The target was a cupin domain-containing protein from Solirubrobacterales.

Target sequence: MTGFSTVNLLEIEDSTGDRAPGMEARFGRKHLNSRDLGVSLFRYAPNLRSPMAHSHREQEEAYVVVAGSGRVLLDDQVQDLHQWDVVRVAPEIVRAFEAGPNGLDIIAIGGPKPPEGDGVPGTAAWPDAQ

Starting antibody Fv, with heavy (HC) and light (LC) chains each numbered sequentially: VH: QVQLQQSGAELMKPGASVKISCKATGYDFEESRIAWVKQRPGHGLEWIGEIDSTYGSTNYNEKFKGKATFTADTSSNTAYMQLSSLTSEDSAVYYCARWDELFYDFDYWGQGTTLTVSS VL: DIQMTQTTSSLSASLGDRVTISCRASQDVYNYVNWYQQKPDGTVKLLIYYADKLFSGVPSRFSGSGSGTDYSLTISNLEQEDIATYFCQQSSIRPYTFGGGTKLEIK

The predicted pose of the binder on its target:
Amino acid sequence: MTGFSTVNLLEIEDSTGDRAPGMEARFGRKHLNSRDLGVSLFRYAPNLRSPMAHSHREQEEAYVVVAGSGRVLLDDQVQDLHQWDVVRVAPEIVRAFEAGPNGLDIIAIGGPKPPEGDGVPGTAAWPDAQ
Amino acid sequence: QVQLQQSGAELMKPGASVKISCKATGYDFEESRIAWVKQRPGHGLEWIGEIDSTYGSTNYNEKFKGKATFTADTSSNTAYMQLSSLTSEDSAVYYCARWDELFYDFDYWGQGTTLTVSS
Amino acid sequence: DIQMTQTTSSLSASLGDRVTISCRASQDVYNYVNWYQQKPDGTVKLLIYYADKLFSGVPSRFSGSGSGTDYSLTISNLEQEDIATYFCQQSSIRPYTFGGGTKLEIK
Repeated sequence: MTGFSTVNLLEIEDSTGDRAPGMEARFGRKHLNSRDLGVSLFRYAPNLRSPMAHSHREQEEAYVVVAGSGRVLLDDQVQDLHQWDVVRVAPEIVRAFEAGPNGLDIIAIGGPKPPEGDGVPGTAAWPDAQ
Repeated sequence: QVQLQQSGAELMKPGASVKISCKATGYDFEESRIAWVKQRPGHGLEWIGEIDSTYGSTNYNEKFKGKATFTADTSSNTAYMQLSSLTSEDSAVYYCARWDELFYDFDYWGQGTTLTVSS
Repeated sequence: DIQMTQTTSSLSASLGDRVTISCRASQDVYNYVNWYQQKPDGTVKLLIYYADKLFSGVPSRFSGSGSGTDYSLTISNLEQEDIATYFCQQSSIRPYTFGGGTKLEIK
């Protein structure tokens, strides 16, 4: 294992395949061979509400808005997101994203991944129907 | 296209061990988890557990701890399940399936491997 | 563990029929219910995920519904190729568990 590595997140295969039109998920941890850090790109087409919500068993995560705007659902509360906002989310908090009219690009940063995996499926409690 | 190709049928005696393979093609094997499922007549389908194809970390259904052992070989894009100390209760069809961590489902399945344990 | 119950183990219907297969979870699974088709030759395919989402390439005559503890799979306009066993499965909490299956036959 080398002491450094580089990957372009846009060159990583989109993990959504054809199952989530308008969404991209590109996971950097394995491509970087990273022990302690997850760095991933999530992209949402204009006005798209993510199809699923989730929480984590152990990983705290931060989300950096690098382009566009939108909203994040955190358990039962909604917050607006603007470019360069950073949202820190404790593991147990259910989160889901919704892109604004110009789309939403997010870098997700997570801590060490436990051996058993960390994502826990959750239920989105959006206050409004899409 | 995603395909999971399993090794062929096995006939084994009680007390032996067997290793079943699951070769993946058509996707990035290192970006996924491979799960194993047991099907016995009259007992339906049982999730045995899963392995992370890159890091080798495993989750086992408690019912199968000590019975099943998972490994993966990224150079050949193949996952393996070893079953030890075979009894007639281990006679079943065993499937591998790809676990999709984004959608929480088993989106592609191998063709199944029949194991018969008889004295 | 979460128990998934399909009370109907076997079901006969005619071509063109609409059939509904039920599945009950022992606790709320928050719509994390998937449906799988197992053909007589043993081939298994995902049909429906997250209670009501159609998997890629699956004919639209298959649909899912439900919430809480009660979920169902509906097959409209039944065709000969739909002869199979259908399993529900929850993916909310490990260990992931399956219903006992419902075998569909054409009479």

All structures and effects described here came from computation, not from experiment.

The first mutant was HC Asp52Asn/Phe103Arg. HC Asp52 had formed a salt bridge with the target's Lys30, and HC Phe103 had rested against the target's Thr16, Arg19 and Ala20. This mutant was a far poorer predicted binder than the starting design. It could not be placed reliably on the target, so its contacts were unknown. Removing a charge pair and bringing a positive charge toward Arg19 could both have contributed.

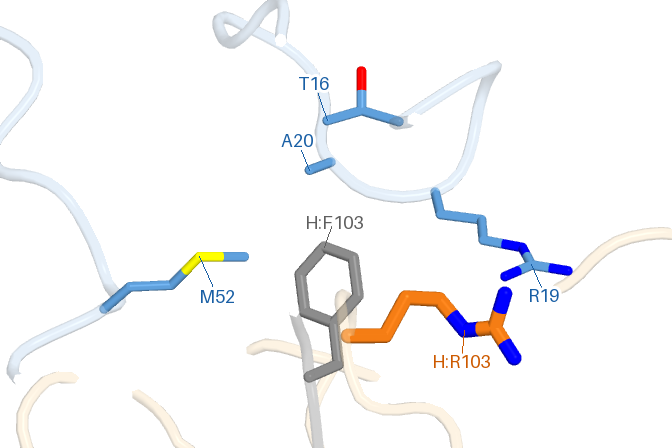
HC Phe103Arg is shown with target Thr16, Arg19, Ala20 and Met52, with the old side chain in gray, the new one in orange and the target's residues in blue. Throughout, dashed lines are the polar contacts of just the one model drawn; only those that persist from model to model count as bonds in the text.

In HC Arg33Tyr/Leu102Arg, one mutation replaced an arginine near the like-charged target Lys113, and the other a leucine nestled against Ser15, Thr16 and Phe27. The pair was predicted to destabilize the complex. HC Tyr33 only grazed the target, while HC Arg102 kept the Thr16 and Phe27 contacts and hydrogen-bonded to the Ser15 backbone. Contacts with His31, Arg19 and Asp18 disappeared elsewhere, perhaps because a long, charged side chain fitted the leucine's site badly.

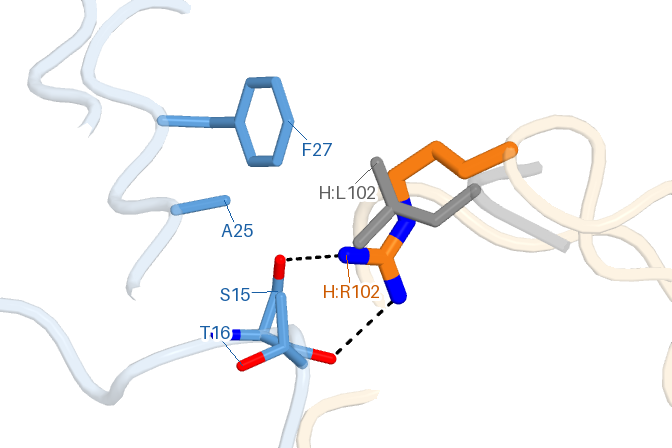
HC Leu102Arg is shown with target Ser15, Thr16, Ala25 and Phe27.

HC Thr54Tyr/Tyr104Trp enlarged two residues, the threonine lying against target Lys30 and the tyrosine against Met52 and Pro121. The result was a better predicted binder and became the working design. HC Tyr54 retained Lys30 and added a hydrogen bond to target Asn33, while HC Trp104 extended its reach to Gly119 and Val120. The broad indole ring probably suited this largely nonpolar patch, although either mutation could have supplied the gain.

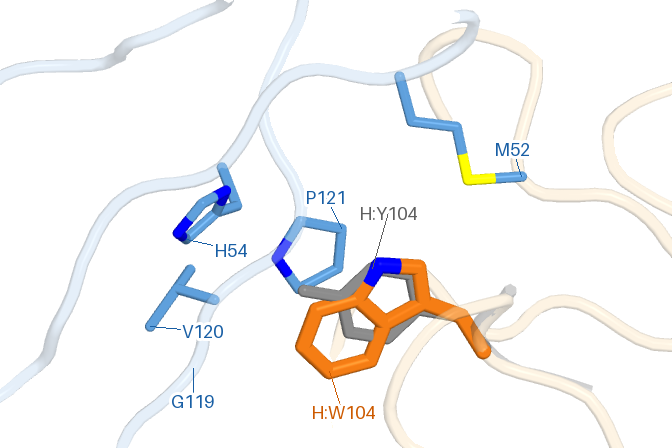
HC Tyr104Trp is shown with target Met52, His54, Gly119, Val120 and Pro121.

Next came HC Ser57Gly/LC Ser92Thr. HC Ser57 had leaned on target Pro115 and hydrogen-bonded to its backbone, whereas LC Ser92 had scarcely reached Pro121. Together the mutations were predicted to stabilize the complex, and both joined the working design. Neither new residue made much contact, but HC Arg33 moved away from Lys113 and hydrogen-bonded to the Glu116 backbone. Glycine may have let the loop settle differently, though the contacts offered no firm explanation.

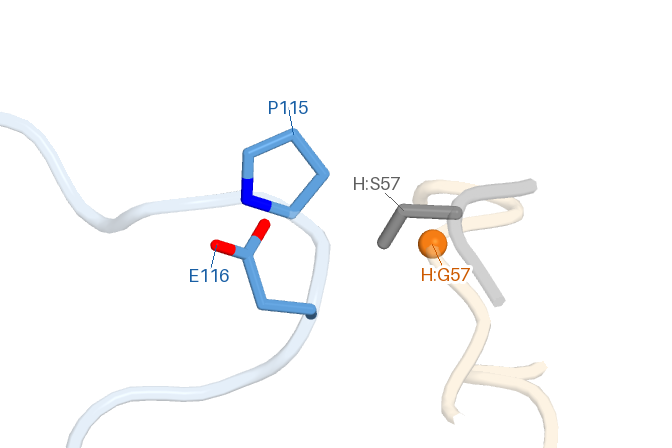
HC Ser57Gly is shown with target Pro115 and Glu116.

LC Ser56Asn altered a hydrogen-bond partner of target Asp18. Predicted binding was essentially unchanged, and the serine stayed. The asparagine lay against Asp18 and bonded to both its side chain and its backbone. Such bonds may have been worth little more than the bonds to water that they replaced.

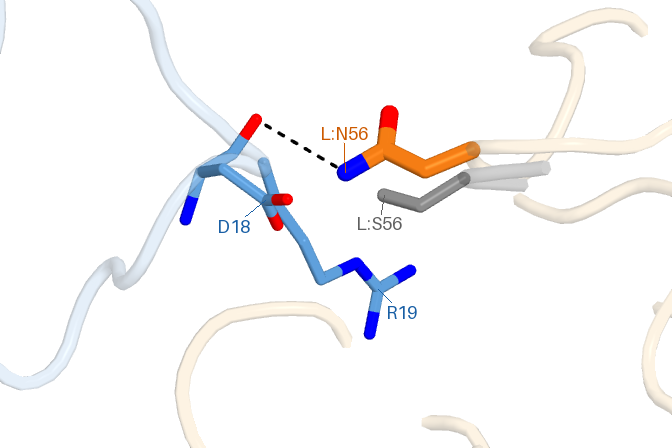
LC Ser56Asn is shown with target Asp18 and Arg19.

LC Tyr30Ile replaced a ring that only brushed target Thr123. This mutant was a better predicted binder and took over as the working design. The isoleucine settled against Gly122, where LC Tyr32 gave up its packing, and HC Tyr55 gained contact with Arg29. A compact, branched side chain probably fitted more closely against the backbone that glycine leaves exposed.

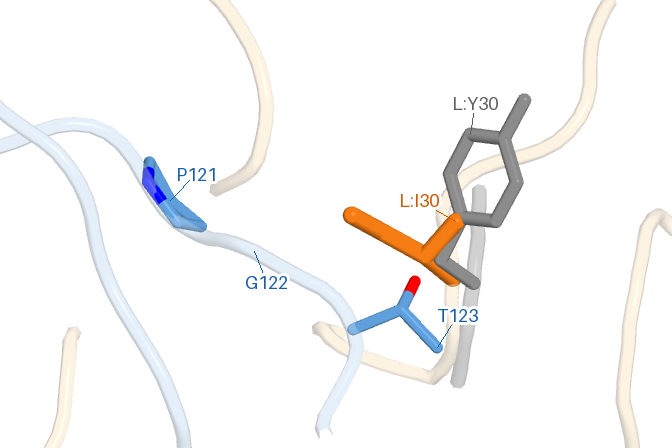
LC Tyr30Ile is shown with target Pro121, Gly122 and Thr123.

HC Arg33Tyr/LC Ser56Arg changed the arginine, which in the working design again lay near target Lys113, and the serine bonded to Asp18. The complex was predicted to be about as stable as before, so neither was kept. HC Tyr33 made only glancing contact, and LC Arg56 formed a salt bridge with Asp18. The seemingly better charge pairing may have been screened by solvent. The result also cast suspicion on HC Leu102Arg for the earlier loss, without isolating it.

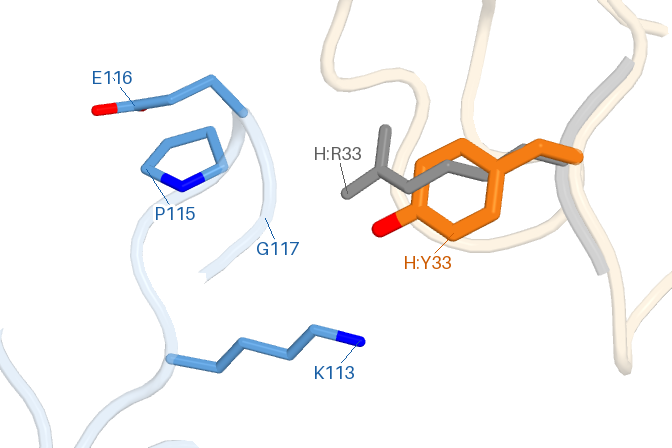
HC Arg33Tyr is shown with target Lys113, Pro115, Glu116 and Gly117.

LC Tyr50Asp put an acid in place of a ring resting on target Met52. A poorer predicted binder resulted. The aspartate found no lasting partner, and LC Tyr49 also lost Met52. HC Leu102 and HC Phe103 picked up that methionine, with the leucine leaving Phe27. A short, charged side chain was probably a poor substitute for aromatic cover over a nonpolar residue.

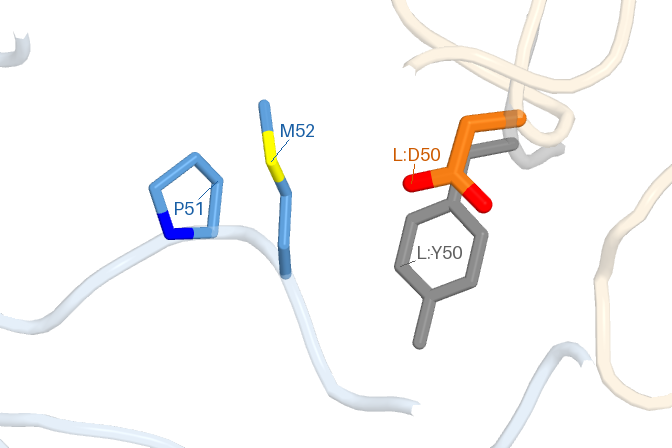
LC Tyr50Asp is shown with target Pro51 and Met52.

HC Arg33Phe/Tyr55Glu replaced the arginine beside target Lys113 and a tyrosine lying along Arg29 and Lys30. The mutations neither stabilized nor destabilized the predicted complex appreciably, and were dropped. HC Phe33 met Glu116, while HC Glu55 lay against Pro115 instead of pairing with the basic residues. The new contacts may simply have offset the old ones.

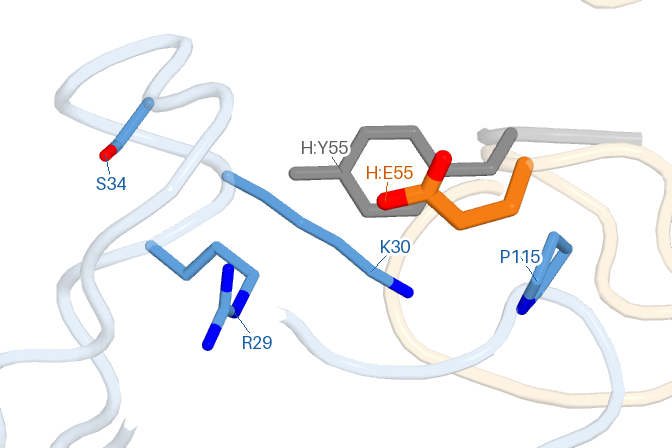
HC Tyr55Glu is shown with target Arg29, Lys30, Ser34 and Pro115.

HC Tyr54Thr/Tyr55Gln removed both rings flanking target Lys30, the former also bonded to Asn33 and the latter touching Arg29. Predicted binding held about level, and the working design stood. HC Thr54 had no steady partner, HC Gln55 skimmed Lys113 through Pro115, and the salt bridge from HC Asp52 to Lys30 was lost. This region apparently contributed little, which hinted that HC Trp104 had mattered more than HC Tyr54 when they arrived together.

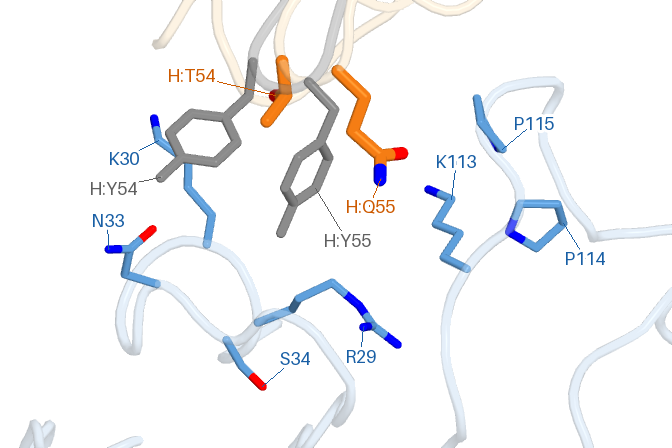
HC Tyr54Thr/Tyr55Gln is shown with target Arg29, Lys30, Asn33, Lys113 and Pro115.

HC Tyr55Val tested on its own the tyrosine against target Arg29 and Lys30. This was neither a better nor a poorer predicted binder, and it was not adopted. The valine touched Pro115, and HC Asp52 again lost its salt bridge. With acidic, polar and nonpolar replacements all tolerated, the position seemed to demand no particular chemistry.

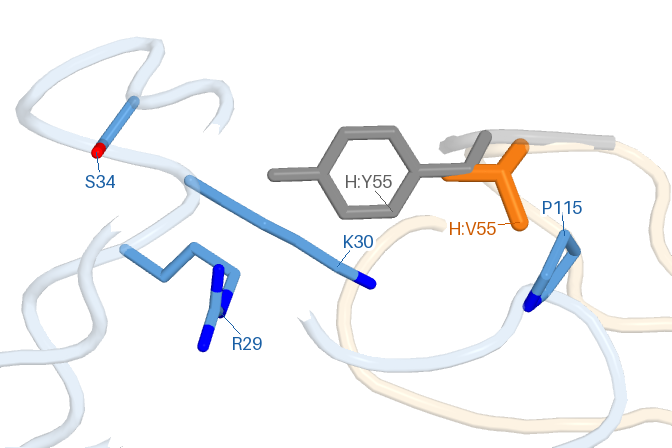
HC Tyr55Val is shown with target Arg29, Lys30, Ser34 and Pro115.

HC Glu31Tyr exchanged a hydrogen-bond partner of target His31 for an aromatic residue. The predicted stability of the complex hardly moved, so the glutamate remained. The tyrosine lay against Phe27, HC Trp104 shifted from Gly119 toward Met52 and His54, and both HC Asp52 and HC Tyr55 let go of Lys30. The new packing plausibly balanced what was lost.

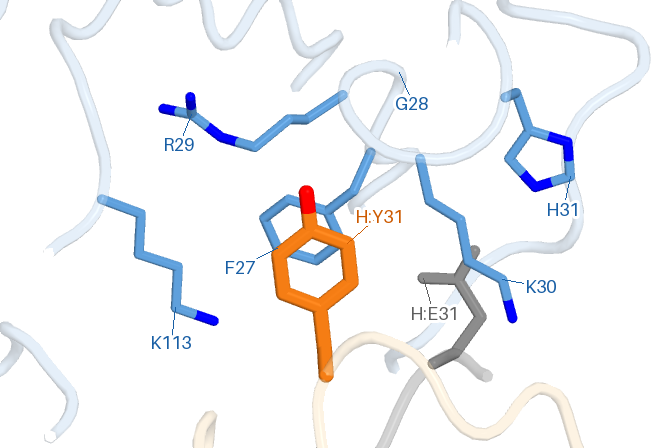
HC Glu31Tyr is shown with target Phe27, Arg29, Lys30 and His31.

HC Phe103Lys/LC Ile30Tyr changed the ring against target Thr16, Arg19 and Ala20, along with the isoleucine on Gly122. This combination was predicted to destabilize the complex greatly. HC Lys103 made only faint contact with Arg19 and Met52, LC Tyr30 was back to brushing Thr123, and target Lys30 switched salt-bridge partners. Undoing the favorable isoleucine probably accounted for part of the loss. However, both mutants with a positive charge at HC 103 had fared very badly, suggesting that Arg19 favored a neutral ring beside it.

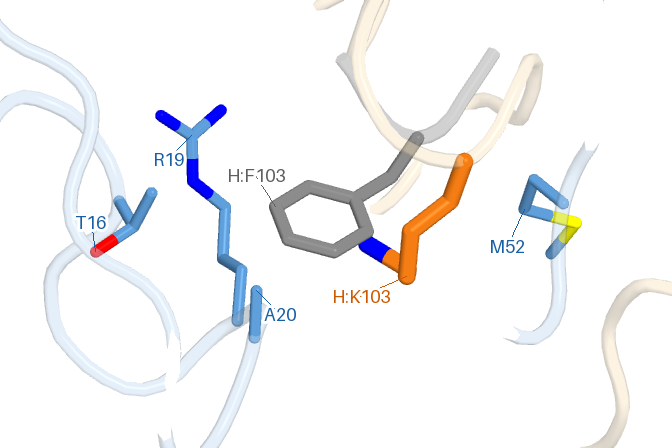
HC Phe103Lys is shown with target Thr16, Arg19, Ala20 and Met52.

HC Asp105Gly removed one of the acids salt-bridged to target Arg19. The mutant was a poorer predicted binder. The glycine made no stable contact, HC Arg98 now lay close to the like-charged Arg19, and HC Leu102 and HC Phe103 lost Phe27 and Thr16, respectively. The aspartate had probably both balanced the local charge and helped hold CDR-H3 in shape.

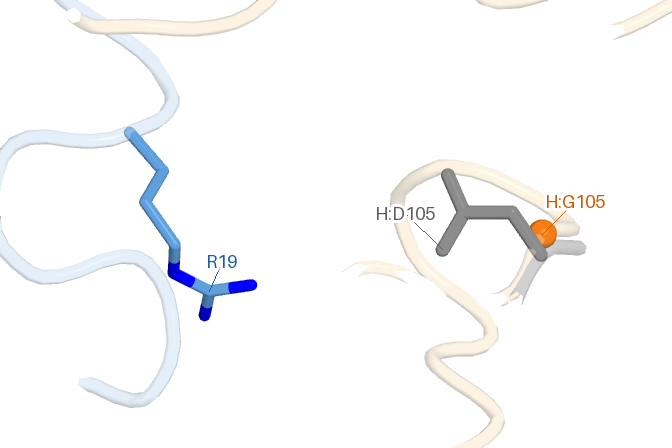
HC Asp105Gly is shown with target Arg19.

LC Tyr32Gly/Tyr49Gln replaced two tyrosines. LC Tyr32 had rested on target Pro121 and hydrogen-bonded to the backbone of Ala53 and Gly122, while the framework residue LC Tyr49 had covered Arg19 and Met52 and bonded to the Arg19 backbone. A far poorer predicted binder emerged. Both replacements barely reached the target, and the hydrogen bonds vanished. Each tyrosine had offered a flat surface and a hydroxyl together, which likely explained the cost, though their separate shares were unknown.

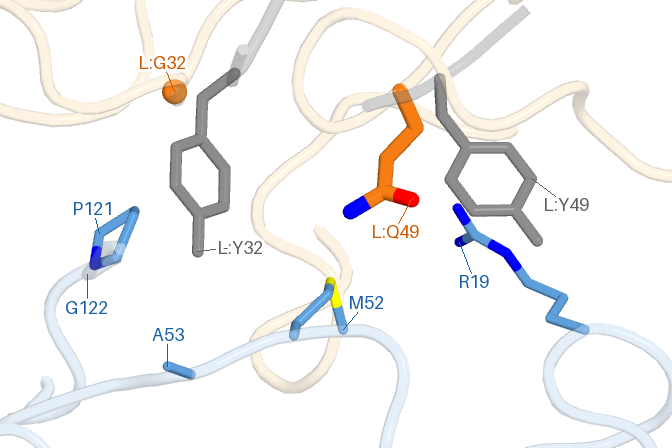
LC Tyr32Gly/Tyr49Gln is shown with target Arg19, Met52, Ala53, Pro121 and Gly122.

The best design overall carried HC Thr54Tyr/Ser57Gly/Tyr104Trp and LC Tyr30Ile/Ser92Thr. It was a far better predicted binder than the starting antibody, with a confidently modelled interface.

Final sequence: VH: QVQLQQSGAELMKPGASVKISCKATGYDFEESRIAWVKQRPGHGLEWIGEIDSYYGGTNYNEKFKGKATFTADTSSNTAYMQLSSLTSEDSAVYYCARWDELFWDFDYWGQGTTLTVSS VL: DIQMTQTTSSLSASLGDRVTISCRASQDVINYVNWYQQKPDGTVKLLIYYADKLFSGVPSRFSGSGSGTDYSLTISNLEQEDIATYFCQQSTIRPYTFGGGTKLEIK

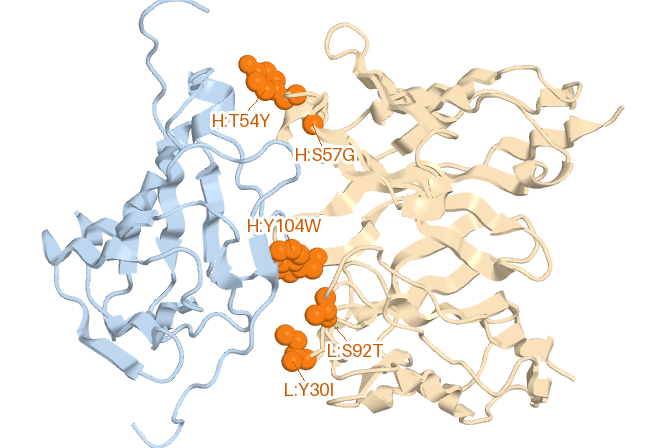
The whole final complex is shown with the target in pale blue, the binder in pale orange and the side chains that differ from the start as orange spheres.

The predictions favored a binder that covered two neighboring parts of this target. Around target Arg19, they favored acids, notably HC Asp105 alongside HC Asp100 and HC Asp107, with HC Phe103 and LC Tyr49 as aromatic neighbors and HC Leu102 against Thr16 and Phe27. Over target Met52 and Gly119 through Gly122, they favored close packing from LC Tyr50, HC Trp104 and the compact LC Ile30, with LC Tyr32 also bonding to the backbone. HC Gly57 and LC Thr92 helped as a pair, for reasons that remained unclear.

HC 31, 33, 54 and 55 and LC 56 were more permissive, and extra polar contacts to target Asp18 brought no predicted gain. The changes to avoid were positive charges at HC 102 or 103, loss of the acid at HC 105, and small or polar replacements for the LC tyrosines at 32, 49 and 50, although only HC 105 and LC 50 among these were tested alone.